# Reading a Minibinder Interface on a 3D Domain-Containing Protein, One Mutation at a Time

The target is a 3D domain-containing protein from Sulfuriroseicoccus oceanibius, possibly just one domain of it. The binder is a 65-residue minibinder. All the structures here are models, and every verdict on binding comes from a computed interface score, not from an experiment.

Target sequence: MPQYCDQTKEMKVRTTAYHAKEWDHKKYKTKSAAGTELKYGEVRSAAADWSRYPLGTKFKIDGLPFTYVVDDYGSALVGTNTIDLYKMSAKEMRWWGVRKVDIKILEWGDYEKSEEILKGRRKYRHCRQMHDALKKRLSSAADLPTDA

Starting binder sequence: QFNFAEHDGDIRRAYLRVMELIEAGADTASYEQLVAAYRRFEASRTEKDYEELVSLMARIEAALQ

Backbone model:
Amino acid sequence: MPQYCDQTKEMKVRTTAYHAKEWDHKKYKTKSAAGTELKYGEVRSAAADWSRYPLGTKFKIDGLPFTYVVDDYGSALVGTNTIDLYKMSAKEMRWWGVRKVDIKILEWGDYEKSEEILKGRRKYRHCRQMHDALKKRLSSAADLPTDA
Amino acid sequence: QFNFAEHDGDIRRAYLRVMELIEAGADTASYEQLVAAYRRFEASRTEKDYEELVSLMARIEAALQ
């Protein structure tokens, strides 16, 4: 396991919420940035800076029964530790609001897959920023835990 | 002694369903009560806290259906 996967698994995190907004009936997001369906059951989608929470990172929010998976991103999240929780409605989004919550990382995501996807999307500034940050992180950690 | 291992699946399924009802109803009072009861049970793992959690879930479910 790369050493960047050996991080503290419990932390307090600022969370926000989002949903697929429909301003004109024609723009209704149902797909994550990973190209998968947005999830709102026992497993729930979340958006984050993939340089900090790579694609596939699974976590629990203390006190909630759901397993969250990072499968999305957004430009406002880049450079922050904020995690944005997908909600099915504006009502549920507004009810959640902004909350600092304790989370437990169940599984860190796939840094290499995140890098590959972001590499192909560098024309978008937020993707370029995440890609640069992720490459720097991978470069800094690359060989230390695997030399054994 | 009380064997919670056989009940964990049932607790999880009930907690999931009741929390979905709370979210759909934006029921802050039930949310706070339920999270507190769940945390108490998870910390103590006592029969008393188990029974309080199950009873609370049943009451919230009945009220929000």

The starting design meets the target mostly through its first two helices. On helix 1, the binder's Arg12 forms a salt bridge with the target's Glu42, though it also sits close to the like-charged Lys60. Tyr15 hydrogen-bonds to the backbone of the target's Gly63 and packs against Leu64 and Pro65. Leu16 and Met19 cover Pro65 and Phe66, and Ile22 lies against Trp95. Glu23 is the busiest residue: it hydrogen-bonds to Tyr40, forms salt bridges with Arg44 and Lys87, and packs on Phe66 and Trp95, with the like-charged Glu92 nearby. The backbone of Ala24 hydrogen-bonds to Lys91.

After a short loop, where Ala26 rests on Trp95, helix 2 adds Thr28 (a hydrogen bond to Trp95), Tyr31 (packed on Leu64 and Trp95), Val35 (against Gly63) and Arg39 (a salt bridge with Asp62). The target surface is therefore mixed, with a greasy, aromatic center and charged residues around it.

Each design below is compared with the incumbent, the best design so far. A mutation is carried forward only when its design takes over that role.

## 1. Y38R and R39Q

Both mutations sit on helix 2. In the incumbent, Tyr38 makes only slight contact with the target's Gly63, while its neighbor Arg39 holds the salt bridge with Asp62. The design swaps in a positive charge at 38 and removes one at 39.

By the score, this design is far inferior, and the incumbent stays. The model finds no reliable placement for it, so no new contacts can be read. One likely factor is that glutamine, being neutral, cannot replace arginine's charge pairing with Asp62.

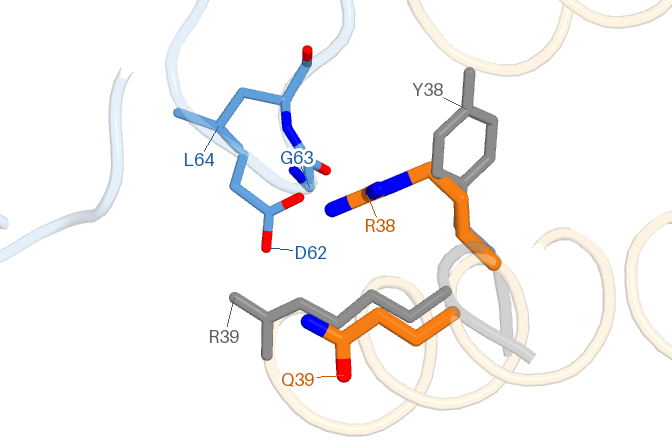
Close-up of Y38R and R39Q laid onto the earlier design's pose, with the old side chains gray, the new ones orange and the target's Asp62, Gly63 and Leu64 blue. Only one of the repeated predictions is pictured each time, with dashes for its possible hydrogen bonds; the text follows the consensus of the predictions, so the two can differ.

## 2. T28E, Y31F and R39L

Three helix 2 positions change together. Thr28 hydrogen-bonds to the target's Trp95, Tyr31 packs on Leu64 and Trp95, and Arg39 pairs with Asp62. The replacements are an acid, a phenylalanine that lacks tyrosine's hydroxyl, and a greasy leucine.

Predicted affinity falls sharply, so the incumbent remains in place. Again the binder has no trustworthy position on the target. Leucine cannot form a salt bridge with Asp62, which may contribute, but three mutations at once leave the blame unassigned.

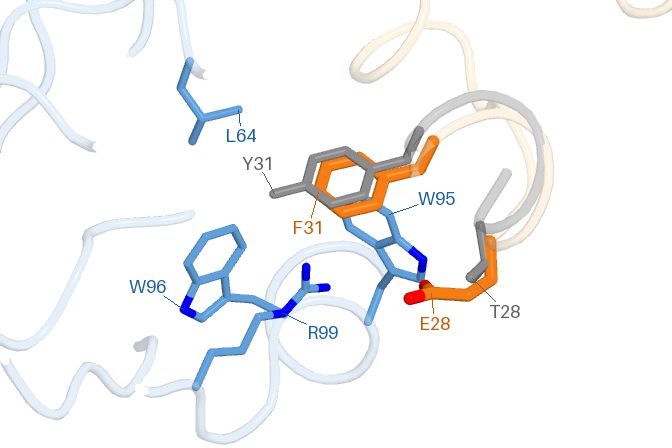
Close-up of Y31F and T28E laid onto the earlier design's pose, with the target's Leu64, Trp95, Trp96 and Arg99.

## 3. E20R, A24R and T28E

T28E returns, now with two helix 1 mutations. Glu20 only grazes the target's Gly41, Arg44 and Phe66. Ala24 offers its backbone to Lys91, and Thr28 has its hydrogen bond to Trp95.

This design is predicted to bind better and becomes the new incumbent, carrying all three mutations forward. Glu28 keeps the hydrogen bond to Trp95 and adds a salt bridge with the target's Arg99. Arg24 preserves the backbone hydrogen bond, and Ala26 now also packs on Lys91. Arg20, however, ends up near the like-charged Arg44. The acid facing Arg99 is a plausible source of the gain, but the three mutations are not separated.

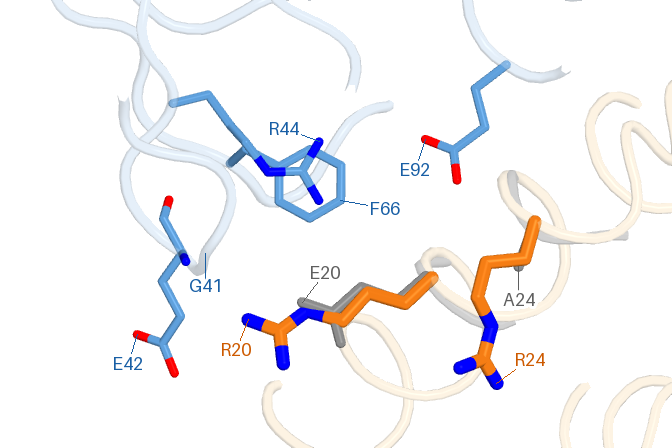
Close-up of E20R and A24R, with the target's Gly41, Glu42, Arg44, Phe66 and Glu92.

## 4. R12H, Y31F and R39L

On helix 1, Arg12 pairs with the target's Glu42 while sitting near Lys60. On helix 2, Tyr31 packs on Leu64 and Trp95, and Arg39 pairs with Asp62. All three are replaced.

The design is predicted to bind far worse, and the incumbent holds. No dependable pose emerges. Histidine is smaller than arginine and usually neutral, and leucine has no charge, so both salt bridges to target acids are probably weakened or lost.

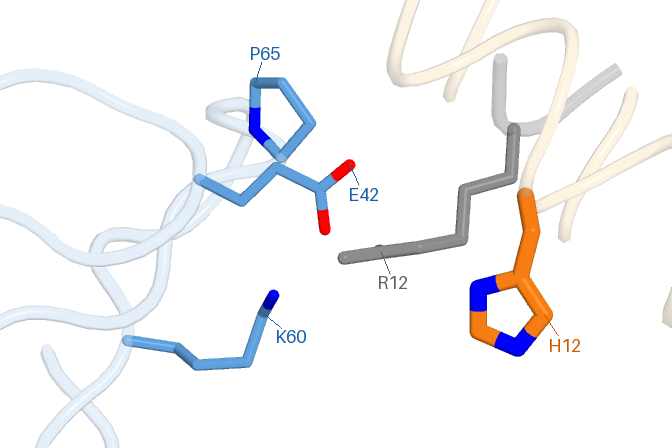
Close-up of R12H laid onto the earlier design's pose, with the target's Glu42, Lys60 and Pro65.

## 5. Y15H and Y31F

This pair trims two tyrosines. Tyr15 hydrogen-bonds to the backbone of the target's Gly63 and packs on Pro65, while Tyr31 packs on Leu64 and Trp95.

The mutations diminish predicted binding by a wide margin, so neither is kept. Here the model does show a pose, but a shifted one. His15 now packs on Trp95, Trp96 and Arg99 and hydrogen-bonds with Trp95 and Arg99, while Phe31 moves onto Lys91. Arg12 trades Glu42 for Asp62, and Leu16 loses its contacts with Glu42 and Phe66. His15 gains many contacts, yet the score drops. Perhaps the new arrangement buries less of the greasy patch, though the contacts do not prove it.

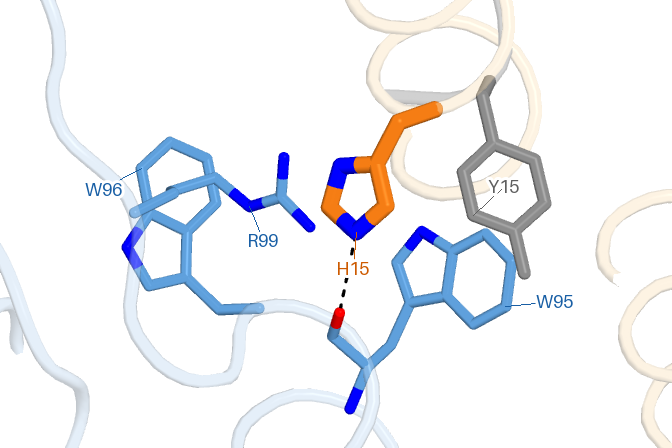
Close-up of Y15H, with the old binder laid onto the new pose and the target's Trp95, Trp96 and Arg99.

## 6. Y31F and E42K

Y31F appears again, this time beside a charge reversal at the binder's own Glu42, near the end of helix 2. Tyr31 still packs on the target's Leu64 and Trp95. The binder's Glu42 has no steady contact with the target.

The score rates this design superior, and it takes over as incumbent with both mutations. Phe31 keeps the same two partners, and Lys42 still touches nothing consistently. Phenylalanine retains the aromatic ring, which suits a greasy patch, but the contacts do not explain the improvement or say which mutation supplies it.

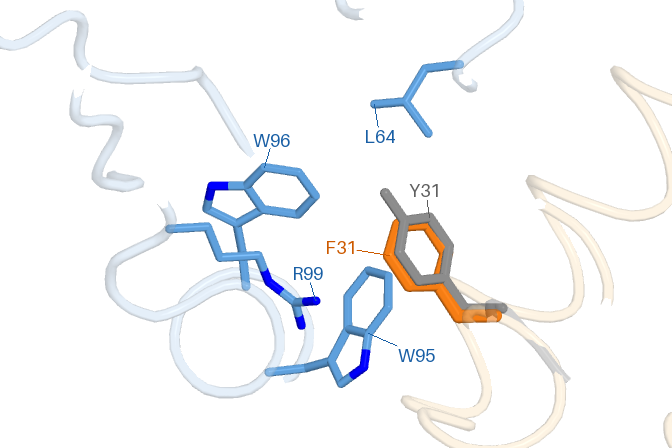
Close-up of Y31F, with the target's Leu64, Trp95, Trp96 and Arg99.

## 7. R12H and A36G

Arg12 holds its salt bridge with the target's Glu42. Ala36, on helix 2, has no steady target contact, and glycine there removes its small side chain.

Predicted affinity falls steeply, and the incumbent is unchanged. The binder settles in a different pose, where His12 packs on Gly63 and hydrogen-bonds to its backbone. The lost charge pairing with Glu42 may matter, but glycine also tends to loosen helices, so the two effects remain tangled.

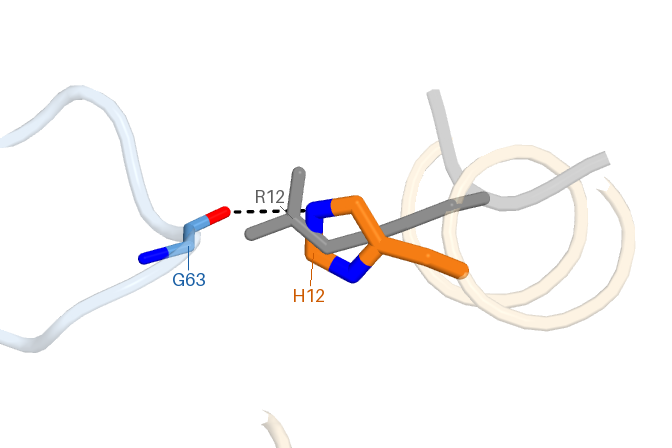
Close-up of R12H, with the old binder laid onto the new pose and the target's Gly63.

## 8. E23D and E28Q

These are two conservative-looking swaps. Glu23 pairs with the target's Arg44 and Lys87, packs on Phe66 and Trp95, and lies near Glu92. Glu28 hydrogen-bonds to Trp95 and pairs with Arg99. Aspartate shortens the first, and glutamine neutralizes the second.

Small as they look, the changes leave the design far inferior by the score, and the incumbent survives. Asp23 retains both salt bridges but no longer packs on Phe66 or Trp95. Gln28 hydrogen-bonds to Trp95 and Arg99 without the charge. The shorter Asp23 probably covers less of the aromatic surface.

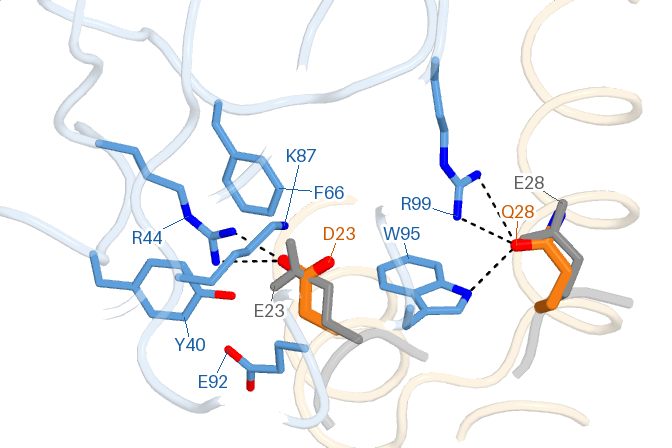
Close-up of E23D and E28Q, with the target's Tyr40, Arg44, Phe66, Lys87, Glu92, Trp95 and Arg99.

## 9. R12H, Y15H and M57F

Two histidines enter helix 1, replacing Arg12 (paired with the target's Glu42) and Tyr15 (bonded to Gly63's backbone and packed on Pro65). Met57, on helix 3, has no steady target contact.

This combination is predicted to bind much worse, and nothing carries over. The pose is different: His12 packs on Gly63, while His15 packs on Trp95 and hydrogen-bonds to Arg99. Phe57 still makes no steady contact. Losing the Arg12 charge next to Glu42 is again a reasonable suspect, though not an isolated one.

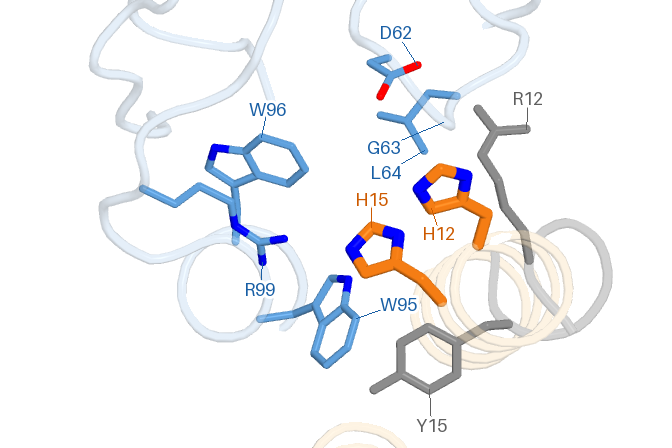
Close-up of Y15H and R12H, with the old binder laid onto the new pose and the target's Asp62, Gly63, Leu64, Trp95, Trp96 and Arg99.

## 10. Y15H and Y38T

Y15H now comes without a change at Arg12. Tyr15 has its hydrogen bond to Gly63's backbone and its packing on Pro65; Tyr38, on helix 2, packs on Gly63.

The score barely distinguishes this design from the incumbent, which keeps its place. His15 still packs on Pro65 but gives up the hydrogen bond, and Thr38 still packs on Gly63. Elsewhere, Phe31 also reaches Trp96, and Arg39 packs on Asp62 and adds a salt bridge with the target's Asp102. These gains may offset the lost hydrogen bond. Either way, histidine at 15 is not ruinous in itself.

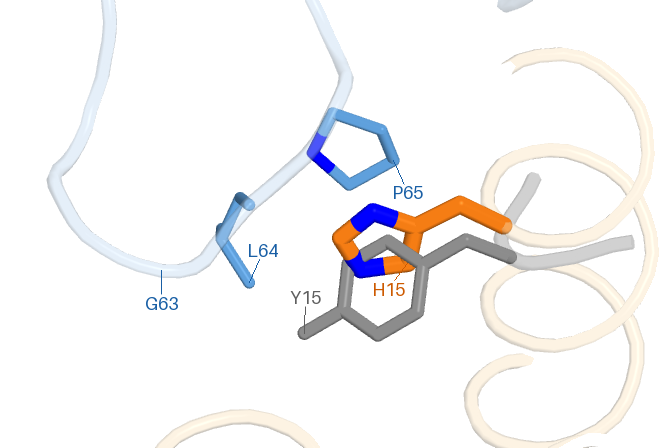
Close-up of Y15H, with the target's Gly63, Leu64 and Pro65.

## 11. R12H, Y15H and E47L

The double histidine returns with a helix 3 mutation. Arg12 pairs with the target's Glu42, Tyr15 contacts Gly63 and Pro65, and the binder's Glu47 has no steady target contact.

Predicted binding is greatly diminished, leaving the incumbent as it was. The model offers no reliable pose. Since Y15H is tolerated alongside Y38T, suspicion leans toward the missing Arg12 charge, but E47L clouds the comparison.

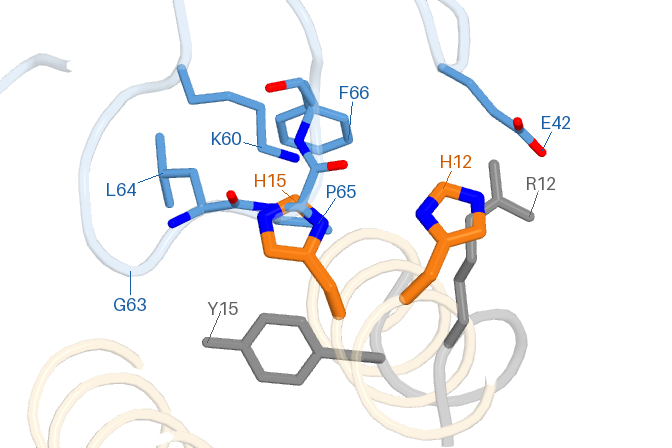
Close-up of Y15H and R12H laid onto the earlier design's pose, with the target's Glu42, Lys60, Gly63, Leu64, Pro65 and Phe66.

## 12. E23N and A26M

Glu23 pairs with the target's Arg44 and Lys87 and packs on Phe66 and Trp95, close to Glu92. Ala26, in the loop, rests on Lys91 and Trp95. Asparagine removes the charge at 23, and methionine adds bulk at 26.

The design scores far below the incumbent, which stays. Its placement is too uncertain to yield contacts. A neutral Asn23 cannot form salt bridges with the two basic residues, and a larger side chain at 26 may also crowd a close contact.

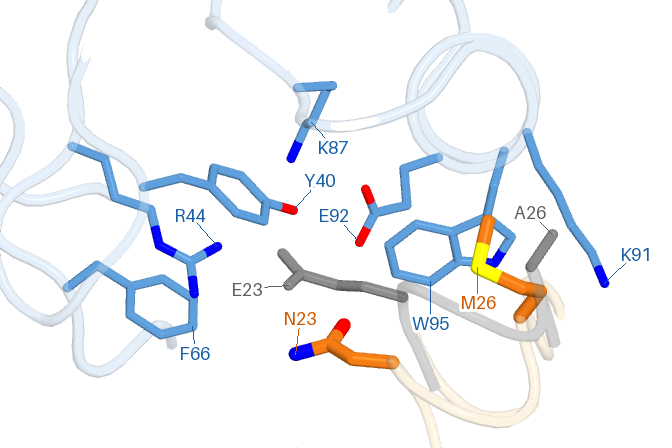
Close-up of E23N and A26M, with the target's Tyr40, Arg44, Phe66, Lys87, Lys91, Glu92 and Trp95.

## 13. R12H and R39L

This design alters only the two arginines that pair with target acids: Arg12 with Glu42, and Arg39 with Asp62.

Predicted affinity drops a long way, and the incumbent remains. No pose can be trusted. With no third mutation involved, the result fits the idea that positive charge is valuable opposite these acids, although it cannot rank the two positions.

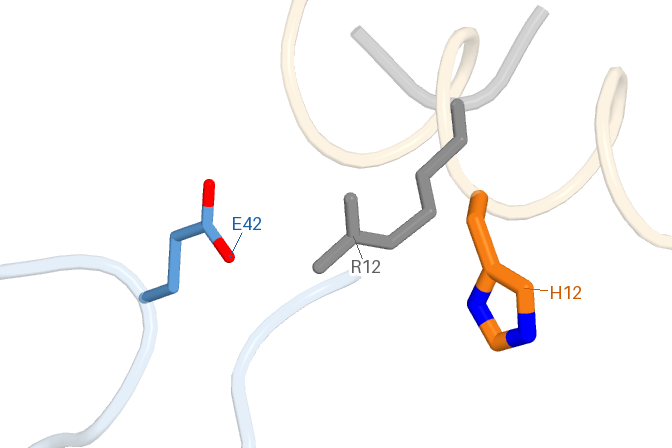
Close-up of R12H laid onto the earlier design's pose, with the target's Glu42.

## 14. A26N and E28D

Ala26 packs on the target's Lys91 and Trp95. Glu28 hydrogen-bonds to Trp95 and pairs with Arg99. Here the loop residue becomes polar and the acid becomes shorter.

This design is inferior by the score, though not drastically, and is set aside. Asn26 keeps both of its partners. Asp28 keeps the hydrogen bond and packs on Trp95 but loses the salt bridge. Aspartate may be too short to pair with Arg99, but whether that loss or Asn26 lowers the score is unclear.

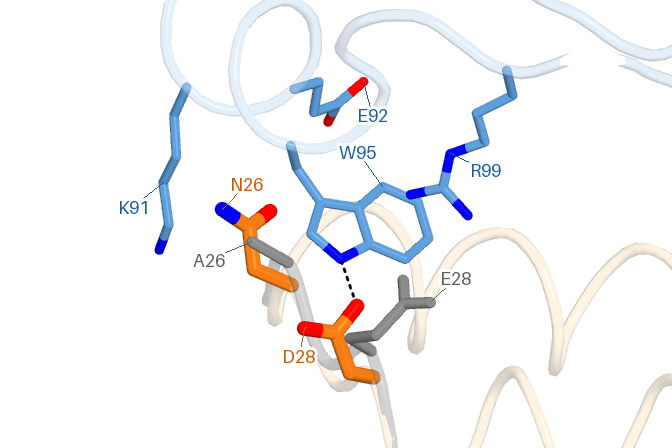
Close-up of A26N and E28D, with the target's Lys91, Glu92, Trp95 and Arg99.

## 15. Y15D, L16K and R20D

Three helix 1 positions become charged or change charge. Tyr15 contacts Gly63 and Pro65, Leu16 packs on Glu42, Pro65 and Phe66, and Arg20 sits near the like-charged Arg44.

The design is predicted to bind far worse, so the incumbent persists. There is no dependable pose. Asp20 might have suited Arg44, but charged side chains at 15 and 16 probably fit poorly against the greasy Pro65 and Phe66 region.

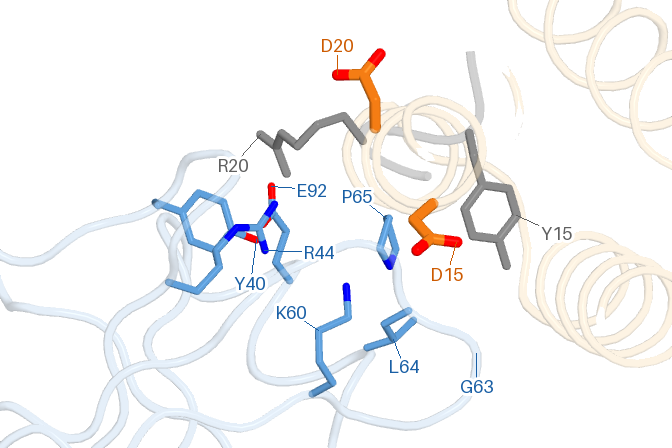
Close-up of Y15D and R20D laid onto the earlier design's pose, with the target's Tyr40, Arg44, Lys60, Gly63, Leu64, Pro65 and Glu92.

## 16. Y15N and I22L

Tyr15 hydrogen-bonds to Gly63's backbone and packs on Pro65, while Ile22 packs on Trp95. Asparagine is smaller and not aromatic; leucine merely rearranges the same greasy bulk.

Predicted binding suffers badly, and neither mutation is adopted. Asn15 still packs on Pro65 but loses the hydrogen bond, and Leu22 has only faint contact with Trp95. Met19 leaves Leu64, and Glu23 loses Phe66 and its salt bridge with Lys87. Arg12 gains a hydrogen bond to Pro65's backbone but comes close to Lys60. Reduced greasy contact along helix 1 is a likely contributor.

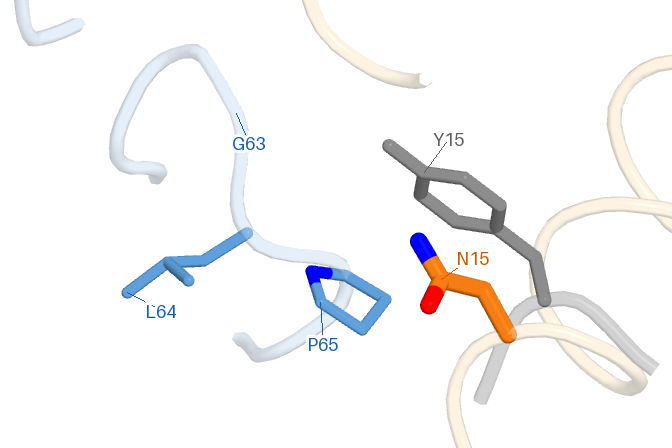
Close-up of Y15N, with the target's Gly63, Leu64 and Pro65.

## 17. L16I and E28S

Leu16 packs on the target's Glu42, Pro65 and Phe66; Glu28 contacts Trp95 and Arg99. Isoleucine keeps the greasy character at 16, and serine removes the charge at 28.

The outcome is roughly level, so the incumbent is retained. Ile16 keeps Glu42 and Pro65 but not Phe66. Ser28 keeps the Trp95 hydrogen bond without the Arg99 salt bridge, and Ala26 no longer packs on Lys91. The Arg99 pairing therefore seems helpful at most, not essential, unless Ile16 compensates in a way the contacts do not show.

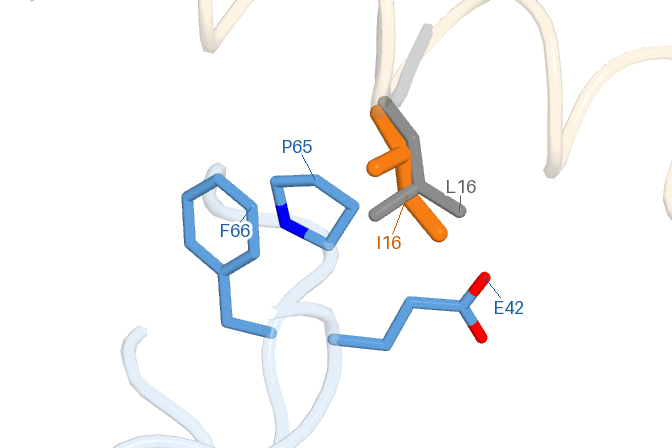
Close-up of L16I, with the target's Glu42, Pro65 and Phe66.

## 18. Y15I, L16K and R20Y

Helix 1 changes at three neighboring positions again. Tyr15 touches Gly63 and Pro65, Leu16 covers Glu42, Pro65 and Phe66, and Arg20 lies near Arg44.

By the score this design is plainly worse, and the incumbent keeps its role. Ile15 still packs on Pro65. Lys16 keeps all of Leu16's partners and adds a salt bridge with Glu42, while Tyr20 makes no steady contact. Phe31 gains Trp96 and Tyr38 gains Pro65, but Met19 loses Pro65 and Glu23 loses Phe66. That lost packing may outweigh the added salt bridge.

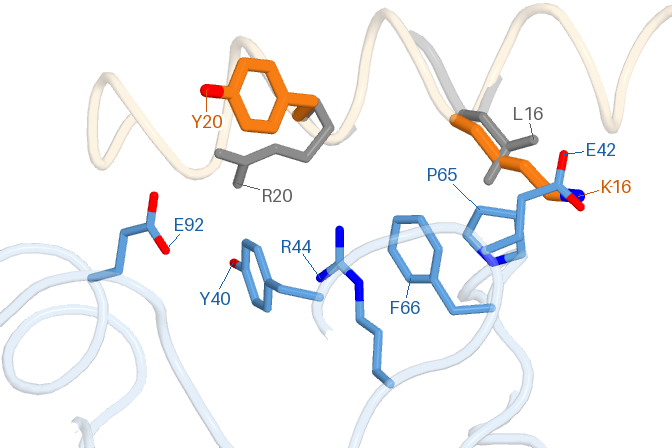
Close-up of L16K and R20Y, with the target's Tyr40, Glu42, Arg44, Pro65, Phe66 and Glu92.

## 19. E23F, E28Y and R39S

Three charged residues give way to two aromatics and a small polar one. Glu23 pairs with Arg44 and Lys87 and packs on Phe66 and Trp95, Glu28 contacts Trp95 and Arg99, and Arg39 pairs with Asp62.

The swap lowers predicted affinity, and the incumbent stands. The pose shifts. Phe23 packs on Leu64, Phe66 and Trp95, and Tyr28 on Glu92 and Trp95, while Ser39 has no steady contact. Arg20 gains a salt bridge with the target's Glu42, but Tyr15 loses Pro65. Extra aromatic packing apparently does not repay the lost charge pairs.

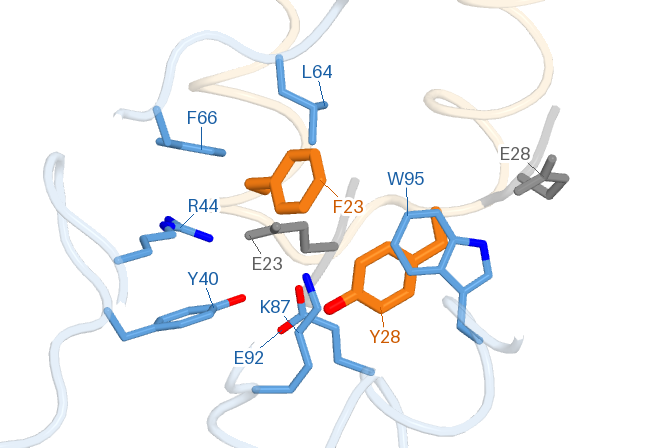
Close-up of E23F and E28Y, with the target's Tyr40, Arg44, Leu64, Phe66, Lys87, Glu92 and Trp95.

## The best design

The overall best is the design from section 6. It carries E20R, A24R, T28E, Y31F and E42K, and is predicted to bind far better than the starting design, with a confidently modelled interface.

Final binder sequence: QFNFAEHDGDIRRAYLRVMRLIERGADEASFEQLVAAYRRFKASRTEKDYEELVSLMARIEAALQ

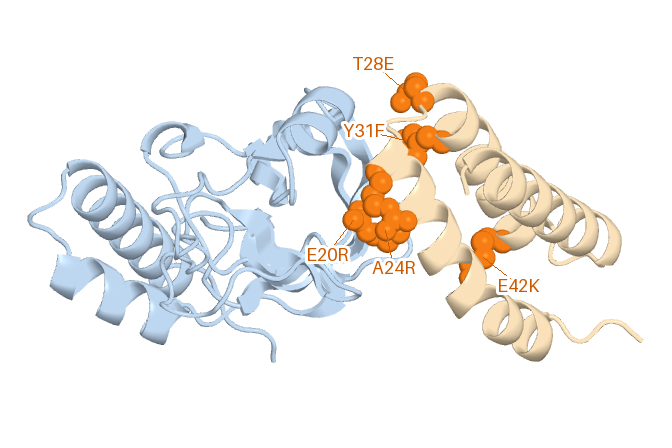
The whole final complex, with the target pale blue, the binder pale orange and the side chains that differ from the start shown as orange spheres.

## What this target wants from a binder

The predictions favor a binder that covers a greasy center and matches the charges around it. At the center, Leu16, Met19, Ile22 and Phe31 meet the target's Leu64, Pro65, Phe66 and Trp95. Position 16 appears to accept isoleucine, while both designs with lysine there score worse, always alongside other changes. Position 31 works as phenylalanine in the best design. Position 15 sits at the edge of this patch: histidine is tolerated in one pairing, whereas the designs with aspartate, asparagine or isoleucine all lose ground.

Around the center, the predictions favor arginine at 12, facing the target's Glu42, and at 39, facing Asp62. Every design that replaces either one scores worse, though never as a single mutation. Glutamate at 23 looks especially well suited because it combines charge for Arg44 and Lys87 with packing on Phe66 and Trp95. Aspartate, asparagine and phenylalanine each appear there only in losing designs.

Position 28 is more forgiving. Glutamate can reach both Trp95 and Arg99, but serine comes out about even in its one pairing. Small alanine at 26 fits the loop, and neither replacement appears in a winning design. The gains that came with Arg20, Arg24 and Lys42 are real in the score but unexplained by direct contacts, so they are weaker lessons.

What the predictions advise against is giving up the arginines at 12 and 39, shortening or neutralizing Glu23, or placing charge against the proline and phenylalanine patch.